# Shaping a minibinder's interface with a DUF6948 protein

The starting design is a helical minibinder of 85 residues that lays its second and third helices against the loops and nearby strands of its target, a DUF6948 domain-containing protein from Pseudomonadota. All structures and binding effects described here are computed, not measured.

Target sequence: MAFVIVRTYSAGVHVGDLKSREGKEVVLSDAQRIWYWKGANTLHEIALRGVGPGSKISGRVPEIALTEAIEIIAATDAARDNLRGSKWAK

Starting binder: GNYINSLEDMIEALRLRRDIARLIARKLGRAEGREFYRNGRNLMENARAMTLDEFLDAVEEIAEDYFEDRPEDLREALRIIERYR

Backbone model:
Amino acid sequence: MAFVIVRTYSAGVHVGDLKSREGKEVVLSDAQRIWYWKGANTLHEIALRGVGPGSKISGRVPEIALTEAIEIIAATDAARDNLRGSKWAK
Amino acid sequence: GNYINSLEDMIEALRLRRDIARLIARKLGRAEGREFYRNGRNLMENARAMTLDEFLDAVEEIAEDYFEDRPEDLREALRIIERYR
């Protein structure tokens, strides 16, 4: 499964394995919320290289359905490894 | 807790962000204050997905990072945060 970053209309920014997509609806498995980030200005930068120290990424949930996705960005392996290995979330 | 959803709720959240950025600037320096203010935009993208208590806890967690080993400054941040509860 592709690892993606999803910006939603009003529910923030999420990362996870893209399980399915239909229209604006996206289902992510093993999903996390990025609710604060440093070391990047745009989600494009995050998708390329991840985030820096001081960023806040939630723990994983097995699955989330996002009902108003507005951007779905495929992340590089480097970005996935950075985001998945984050020690920044509490 | 109630979710942040009205225009008034969002204005209060933005005001808290600015108040904390100002405190960070006073205590640590203008660069640090600007960093929090700018990066706080991405926190605001999550605000409608949070209850007020969750949002305040998120701001507190960030303040704990900025004021690591600075208990008096962290206490001042907490007093500011409590004004928005």

At the center, binder Leu43, Met50, Ala58 and Ile62 gather around target Trp35, while binder Phe36, Asn39, Asn42 and Ile62 meet target Tyr36. Binder Asn42 and Asn46 form hydrogen bonds to the target's backbone. Around them, binder Glu35 pairs with target Lys38, binder Glu45 with target Arg7, and binder Glu61 and Asp65 with target Lys56.

Each mutant is made from, and compared with, the best design so far, called the parent sequence.

## The aromatic center and its charged rim

The first mutant changes glutamate 45 to leucine, asparagine 46 to aspartate and isoleucine 62 to lysine. It ranks far worse, and no reliable complex is predicted. Leucine cannot keep the salt bridge to target Arg7, aspartate lacks asparagine's hydrogen-bond donor, and lysine brings charge to an aromatic patch. Any of these could be responsible.

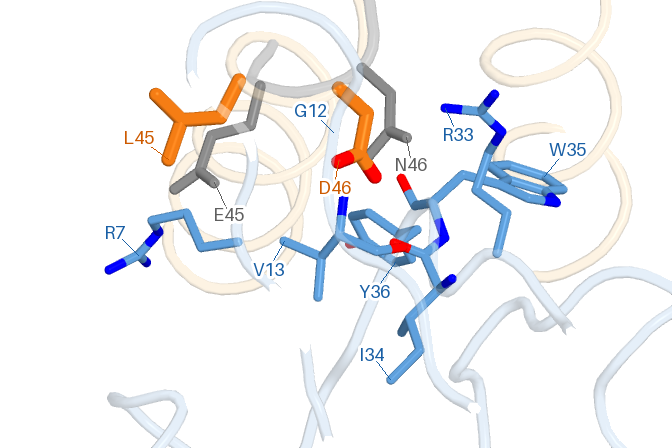
Asparagine 46 to aspartate and glutamate 45 to leucine, overlaid on the parent's pose, with old side chains gray, new ones orange and target residues, including Arg7, Arg33 and Trp35, blue. Dashes in these pictures mark polar contacts in a single prediction; only those that persist from model to model count as bonds in the text.

Next come glutamate 35 to aspartate, phenylalanine 36 to methionine and glutamate 61 to leucine. The predicted effect is strongly negative, again without a dependable pose. The swaps shorten the acid facing target Lys38, remove the ring against target Tyr36 and take a charged partner from target Lys56, but their effects cannot be separated.

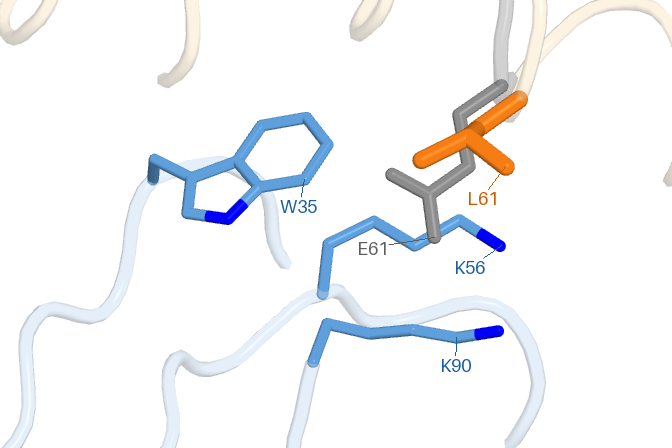
Glutamate 61 to leucine, beside target Trp35, Lys56 and Lys90.

Changing only isoleucine 62 to methionine is predicted to be severely damaging. The binder's placement becomes uncertain even though both residues are hydrophobic. Target Trp35 and Tyr36 may suit isoleucine's compact, branched shape better than a long, flexible chain.

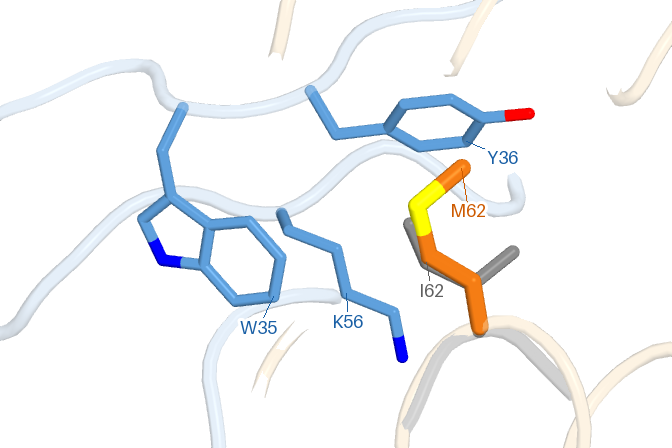
Isoleucine 62 to methionine, overlaid on the parent's pose near target Trp35, Tyr36 and Lys56.

Swapping alanine 58 to leucine gives a mutant that ranks better. From the third helix, alanine touches only target Trp35, whereas leucine also reaches target Lys56 and Trp88. The larger side chain probably fills space that a methyl group leaves open. Leu58 enters the parent sequence.

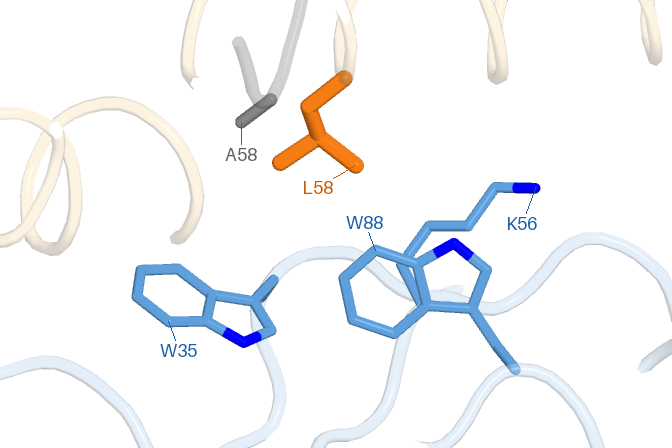
Alanine 58 to leucine, among target Trp35, Lys56 and Trp88.

## The second helix and the following loop

In the loop, methionine 50 to phenylalanine has a negative predicted effect. Either residue rests against target Trp35, so the ring finds no new partner, and binder Glu35 loses a hydrogen bond to the backbone of target Gly39. In these surroundings, flexible methionine may fit more easily.

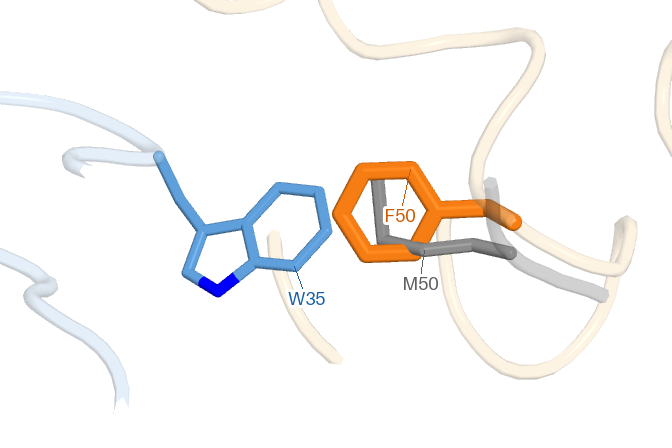
Methionine 50 to phenylalanine, next to target Trp35.

Alanine 49 to glutamine is predicted to be tolerated, leaving the ranking about the same. Glutamine keeps alanine's contact with target Trp35 and adds target Arg33, while binder Glu35 trades some contacts for a salt bridge. With no net benefit, the parent sequence stays.

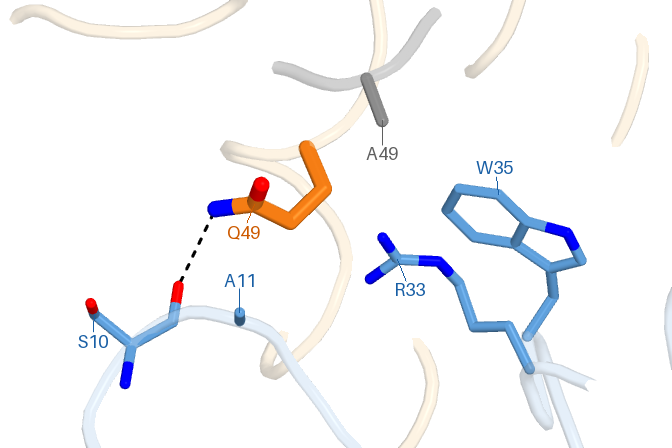
Alanine 49 to glutamine, near target Ser10, Ala11, Arg33 and Trp35.

Combining arginine 41 to leucine with alanine 49 to glutamine is predicted to be advantageous. Binder Arg41 lies near target Arg7, a like charge, while Leu41 makes no lasting target contact. Binder Gln49 now hydrogen-bonds to the backbone of target Ser10 and touches target Ala11, Arg33 and Trp35. Since glutamine alone is neutral, the swap at 41 appears to make the difference, plausibly by relieving repulsion. Both swaps are carried forward.

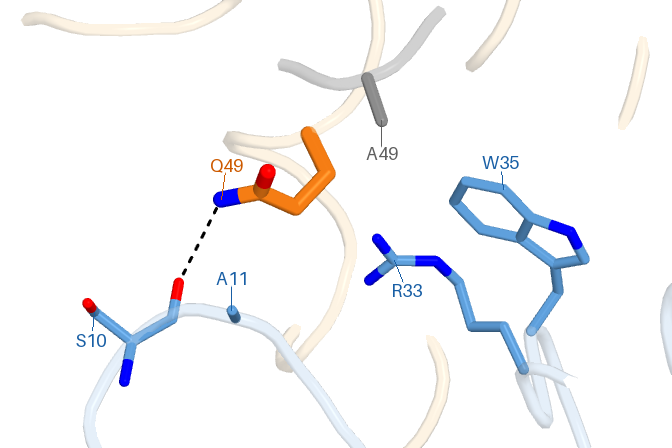
Alanine 49 to glutamine in the double mutant, with target Ser10, Ala11, Arg33 and Trp35.

## Along the third helix

A mutant with aspartate 9 to glutamate, methionine 50 to phenylalanine and leucine 58 to alanine ranks worse. Binder position 9 has no regular target partner. At 58, alanine touches target Trp35 but no longer reaches target Lys56 or Trp88. The earlier single swaps suggest that both 50 and 58 contribute.

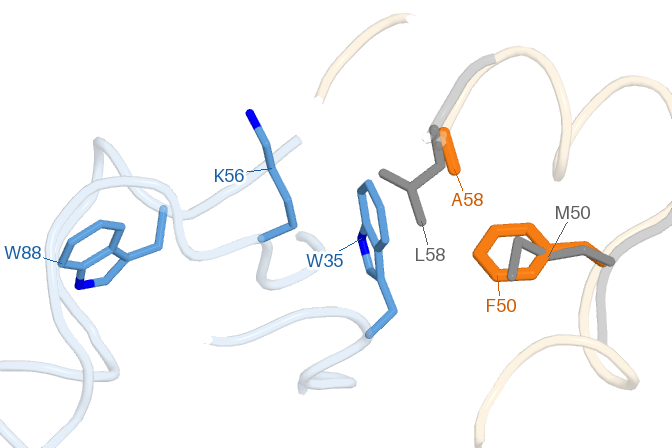
Leucine 58 to alanine and methionine 50 to phenylalanine, with target Trp35, Lys56 and Trp88.

With leucine 52 to phenylalanine, the design is expected to be a weaker binder. Neither side chain, early in the third helix, keeps in touch with the target, so the contacts do not explain this result.

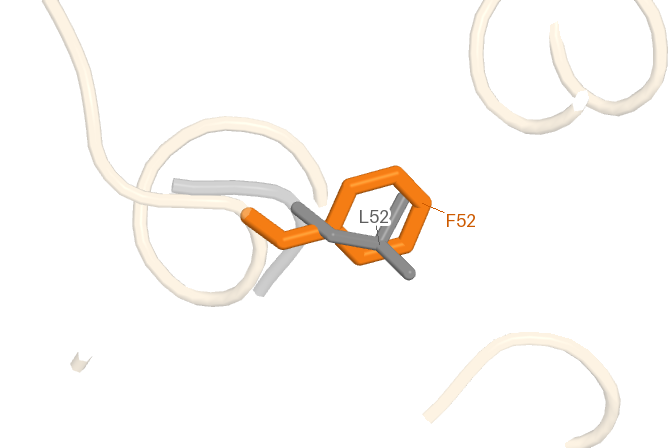
Leucine 52 to phenylalanine, with no target residue near enough to show.

Pairing methionine 50 to phenylalanine with leucine 58 to alanine, this time leaving position 9 alone, is predicted to be damaging. Position 58 again gives up target Lys56 and Trp88, and binder Glu61 exchanges its hydrogen bond to target Trp88 for a salt bridge to target Lys56. The decline thus needs no change in the first helix.

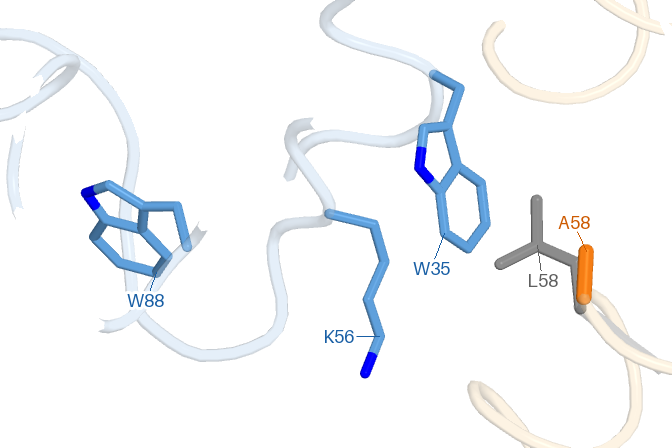
Leucine 58 to alanine, facing target Trp35, Lys56 and Trp88.

Asparagine 42 to aspartate together with leucine 58 to phenylalanine ranks far worse. Binder Asp42 gains a salt bridge to target Arg7 but loses the hydrogen bond to the backbone of target Trp37. Binder Phe58 adds target Trp35 and Tyr36 to leucine's partners. Extra contacts need not mean a better fit: the backbone bond may matter more, or the ring may crowd the site.

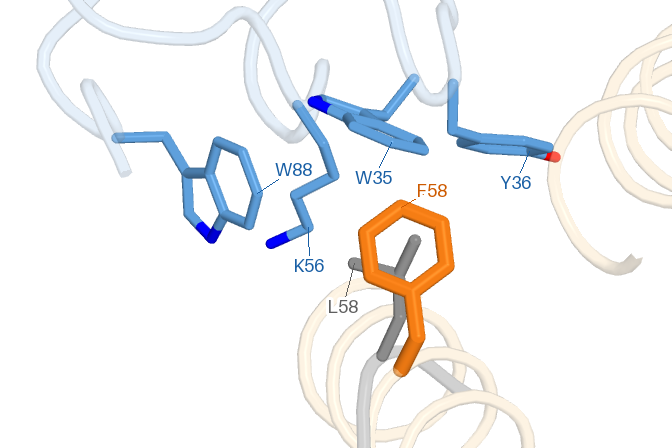
Leucine 58 to phenylalanine, among target Trp35, Tyr36, Lys56 and Trp88.

## Around target Tyr36 and Lys38

For phenylalanine 36 to methionine, asparagine 39 to proline and aspartate 65 to leucine, the predicted effect is sharply negative. No trustworthy pose emerges. Proline may distort the second helix, although losing the ring beside target Tyr36 or the acid paired with target Lys56 could also matter.

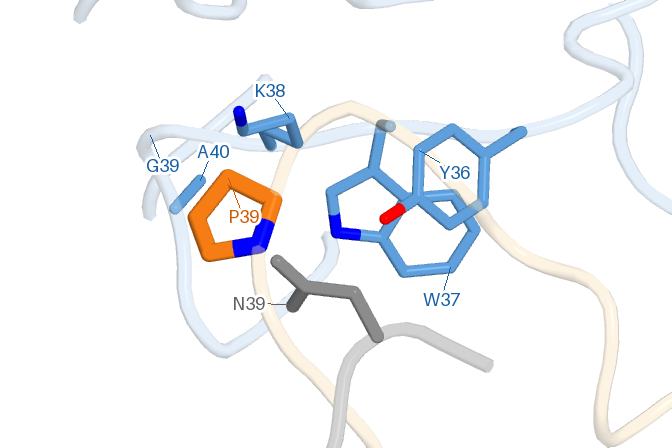
Asparagine 39 to proline, overlaid on the parent's pose beside target Tyr36, Trp37 and Lys38.

Another mutant carries phenylalanine 36 to leucine, glycine 40 to leucine and leucine 58 to alanine. It is expected to be a much weaker binder, and its position on the target is unresolved. Binder Gly40 only grazes target Tyr36, but there may be no room there for leucine. The other swaps shrink side chains that already meet the target.

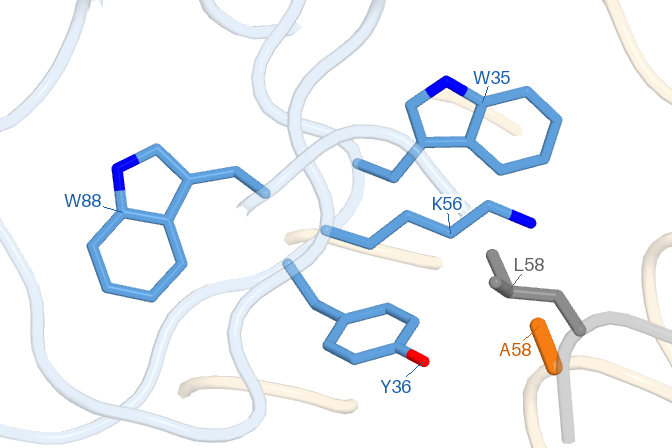
Leucine 58 to alanine, with target Trp35, Tyr36, Lys56 and Trp88.

Changing alanine 13 to leucine, asparagine 39 to aspartate and glutamine 49 to alanine has a positive predicted effect. Binder Asp39 stays against target Tyr36 and Lys38 and adds a salt bridge to that lysine. Binder Ala49 retains only target Ala11, and binder Leu13 has no stable target contact. Charge pairing is a reasonable explanation, though no swap is tested alone here. All three pass into the parent sequence.

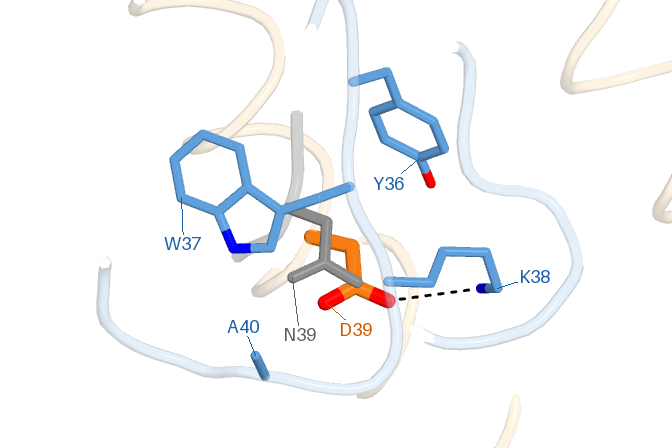
Asparagine 39 to aspartate, beside target Tyr36, Trp37, Lys38 and Ala40.

## The flanks of the aromatic center

Alanine 49 to glutamine with leucine 58 to alanine is predicted to be highly damaging. Glutamine regains its bond to the backbone of target Ser10, but binder positions 58 and 61 both lose hold of target Trp88. Given the earlier single swaps, the loss of leucine is the likelier cause.

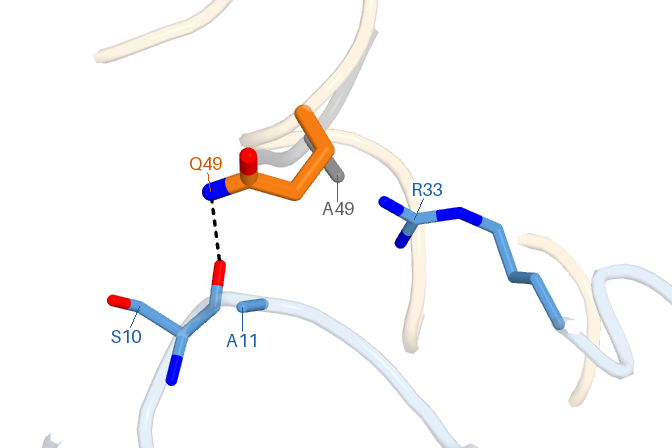
Alanine 49 to glutamine, near target Ser10, Ala11 and Arg33.

The mutant combining aspartate 39 to asparagine and methionine 50 to phenylalanine ranks far worse. Position 39 loses its salt bridge to target Lys38 and bonds instead to the backbone of target Trp37, while binder Asn42 loses its own bond there. This fits a role for the charge at 39, but binder Phe50, still against target Trp35, may share the cost.

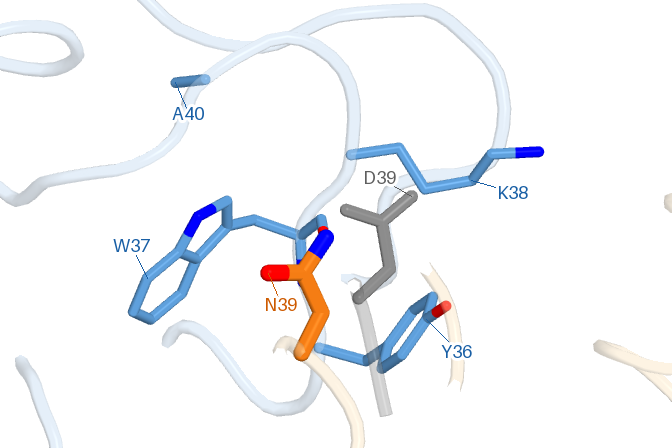
Aspartate 39 to asparagine, with target Tyr36, Trp37, Lys38 and Ala40.

Alanine 49 to glutamine plus methionine 50 to phenylalanine ranks about level with the parent sequence, which is retained. Binder Gln49 hydrogen-bonds to target Arg33 and, backbone to backbone, to target Ser10, while binder Asn46 loses its bonds to target Arg33 and Ile34. Binder Phe50 lies against target Trp35. Gains and losses may cancel, and phenylalanine's cost seems to depend on its neighbors.

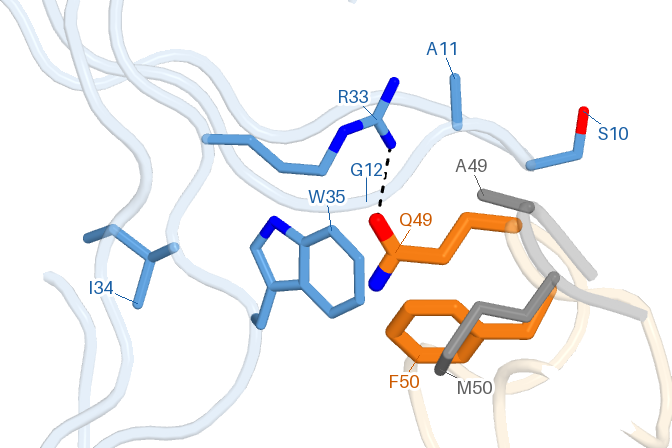
Alanine 49 to glutamine and methionine 50 to phenylalanine, near target Ser10, Ala11, Arg33 and Trp35.

## The whole interface

The best design ranks far better than the start and has a confidently predicted interface. It carries alanine 13 to leucine, asparagine 39 to aspartate, arginine 41 to leucine and alanine 58 to leucine.

Final binder: GNYINSLEDMIELLRLRRDIARLIARKLGRAEGREFYRDGLNLMENARAMTLDEFLDLVEEIAEDYFEDRPEDLREALRIIERYR

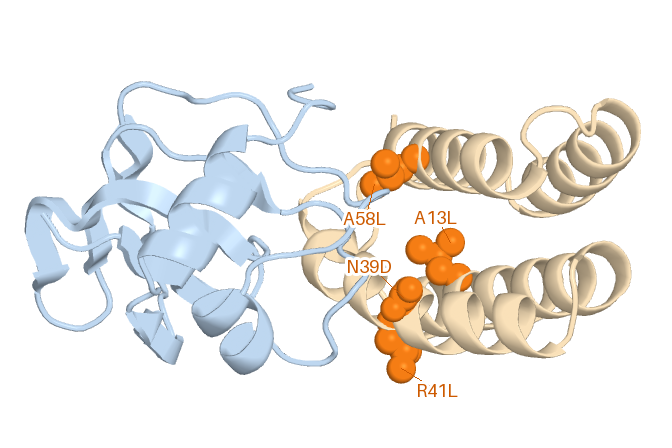
The final complex, with the target pale blue, the binder pale orange and side chains that differ from the start as orange spheres.

The predictions favor a closely fitted hydrophobic center. Binder Leu58 reaches target Lys56 and Trp88, binder Met50 covers target Trp35, and binder Phe36, Leu43 and Ile62 meet target Tyr36. Single swaps support leucine over alanine at 58, isoleucine over methionine at 62 and methionine over phenylalanine at 50, although the last preference depends on context.

Around this center, the favored design answers the target's arginine and lysines with acids at binder positions 35, 39, 45, 61 and 65, keeps position 41 uncharged, and uses asparagines at 42 and 46 to bond to the target's backbone. Most of these polar preferences rest on combined swaps and are less certain. Position 49 accepts alanine or glutamine.

The predictions argue against positive charge near target Arg7, phenylalanine at 52 and, more tentatively, proline or added bulk at 39 and 40. Above all, they favor keeping branched aliphatic side chains at 58 and 62, within an acidic rim.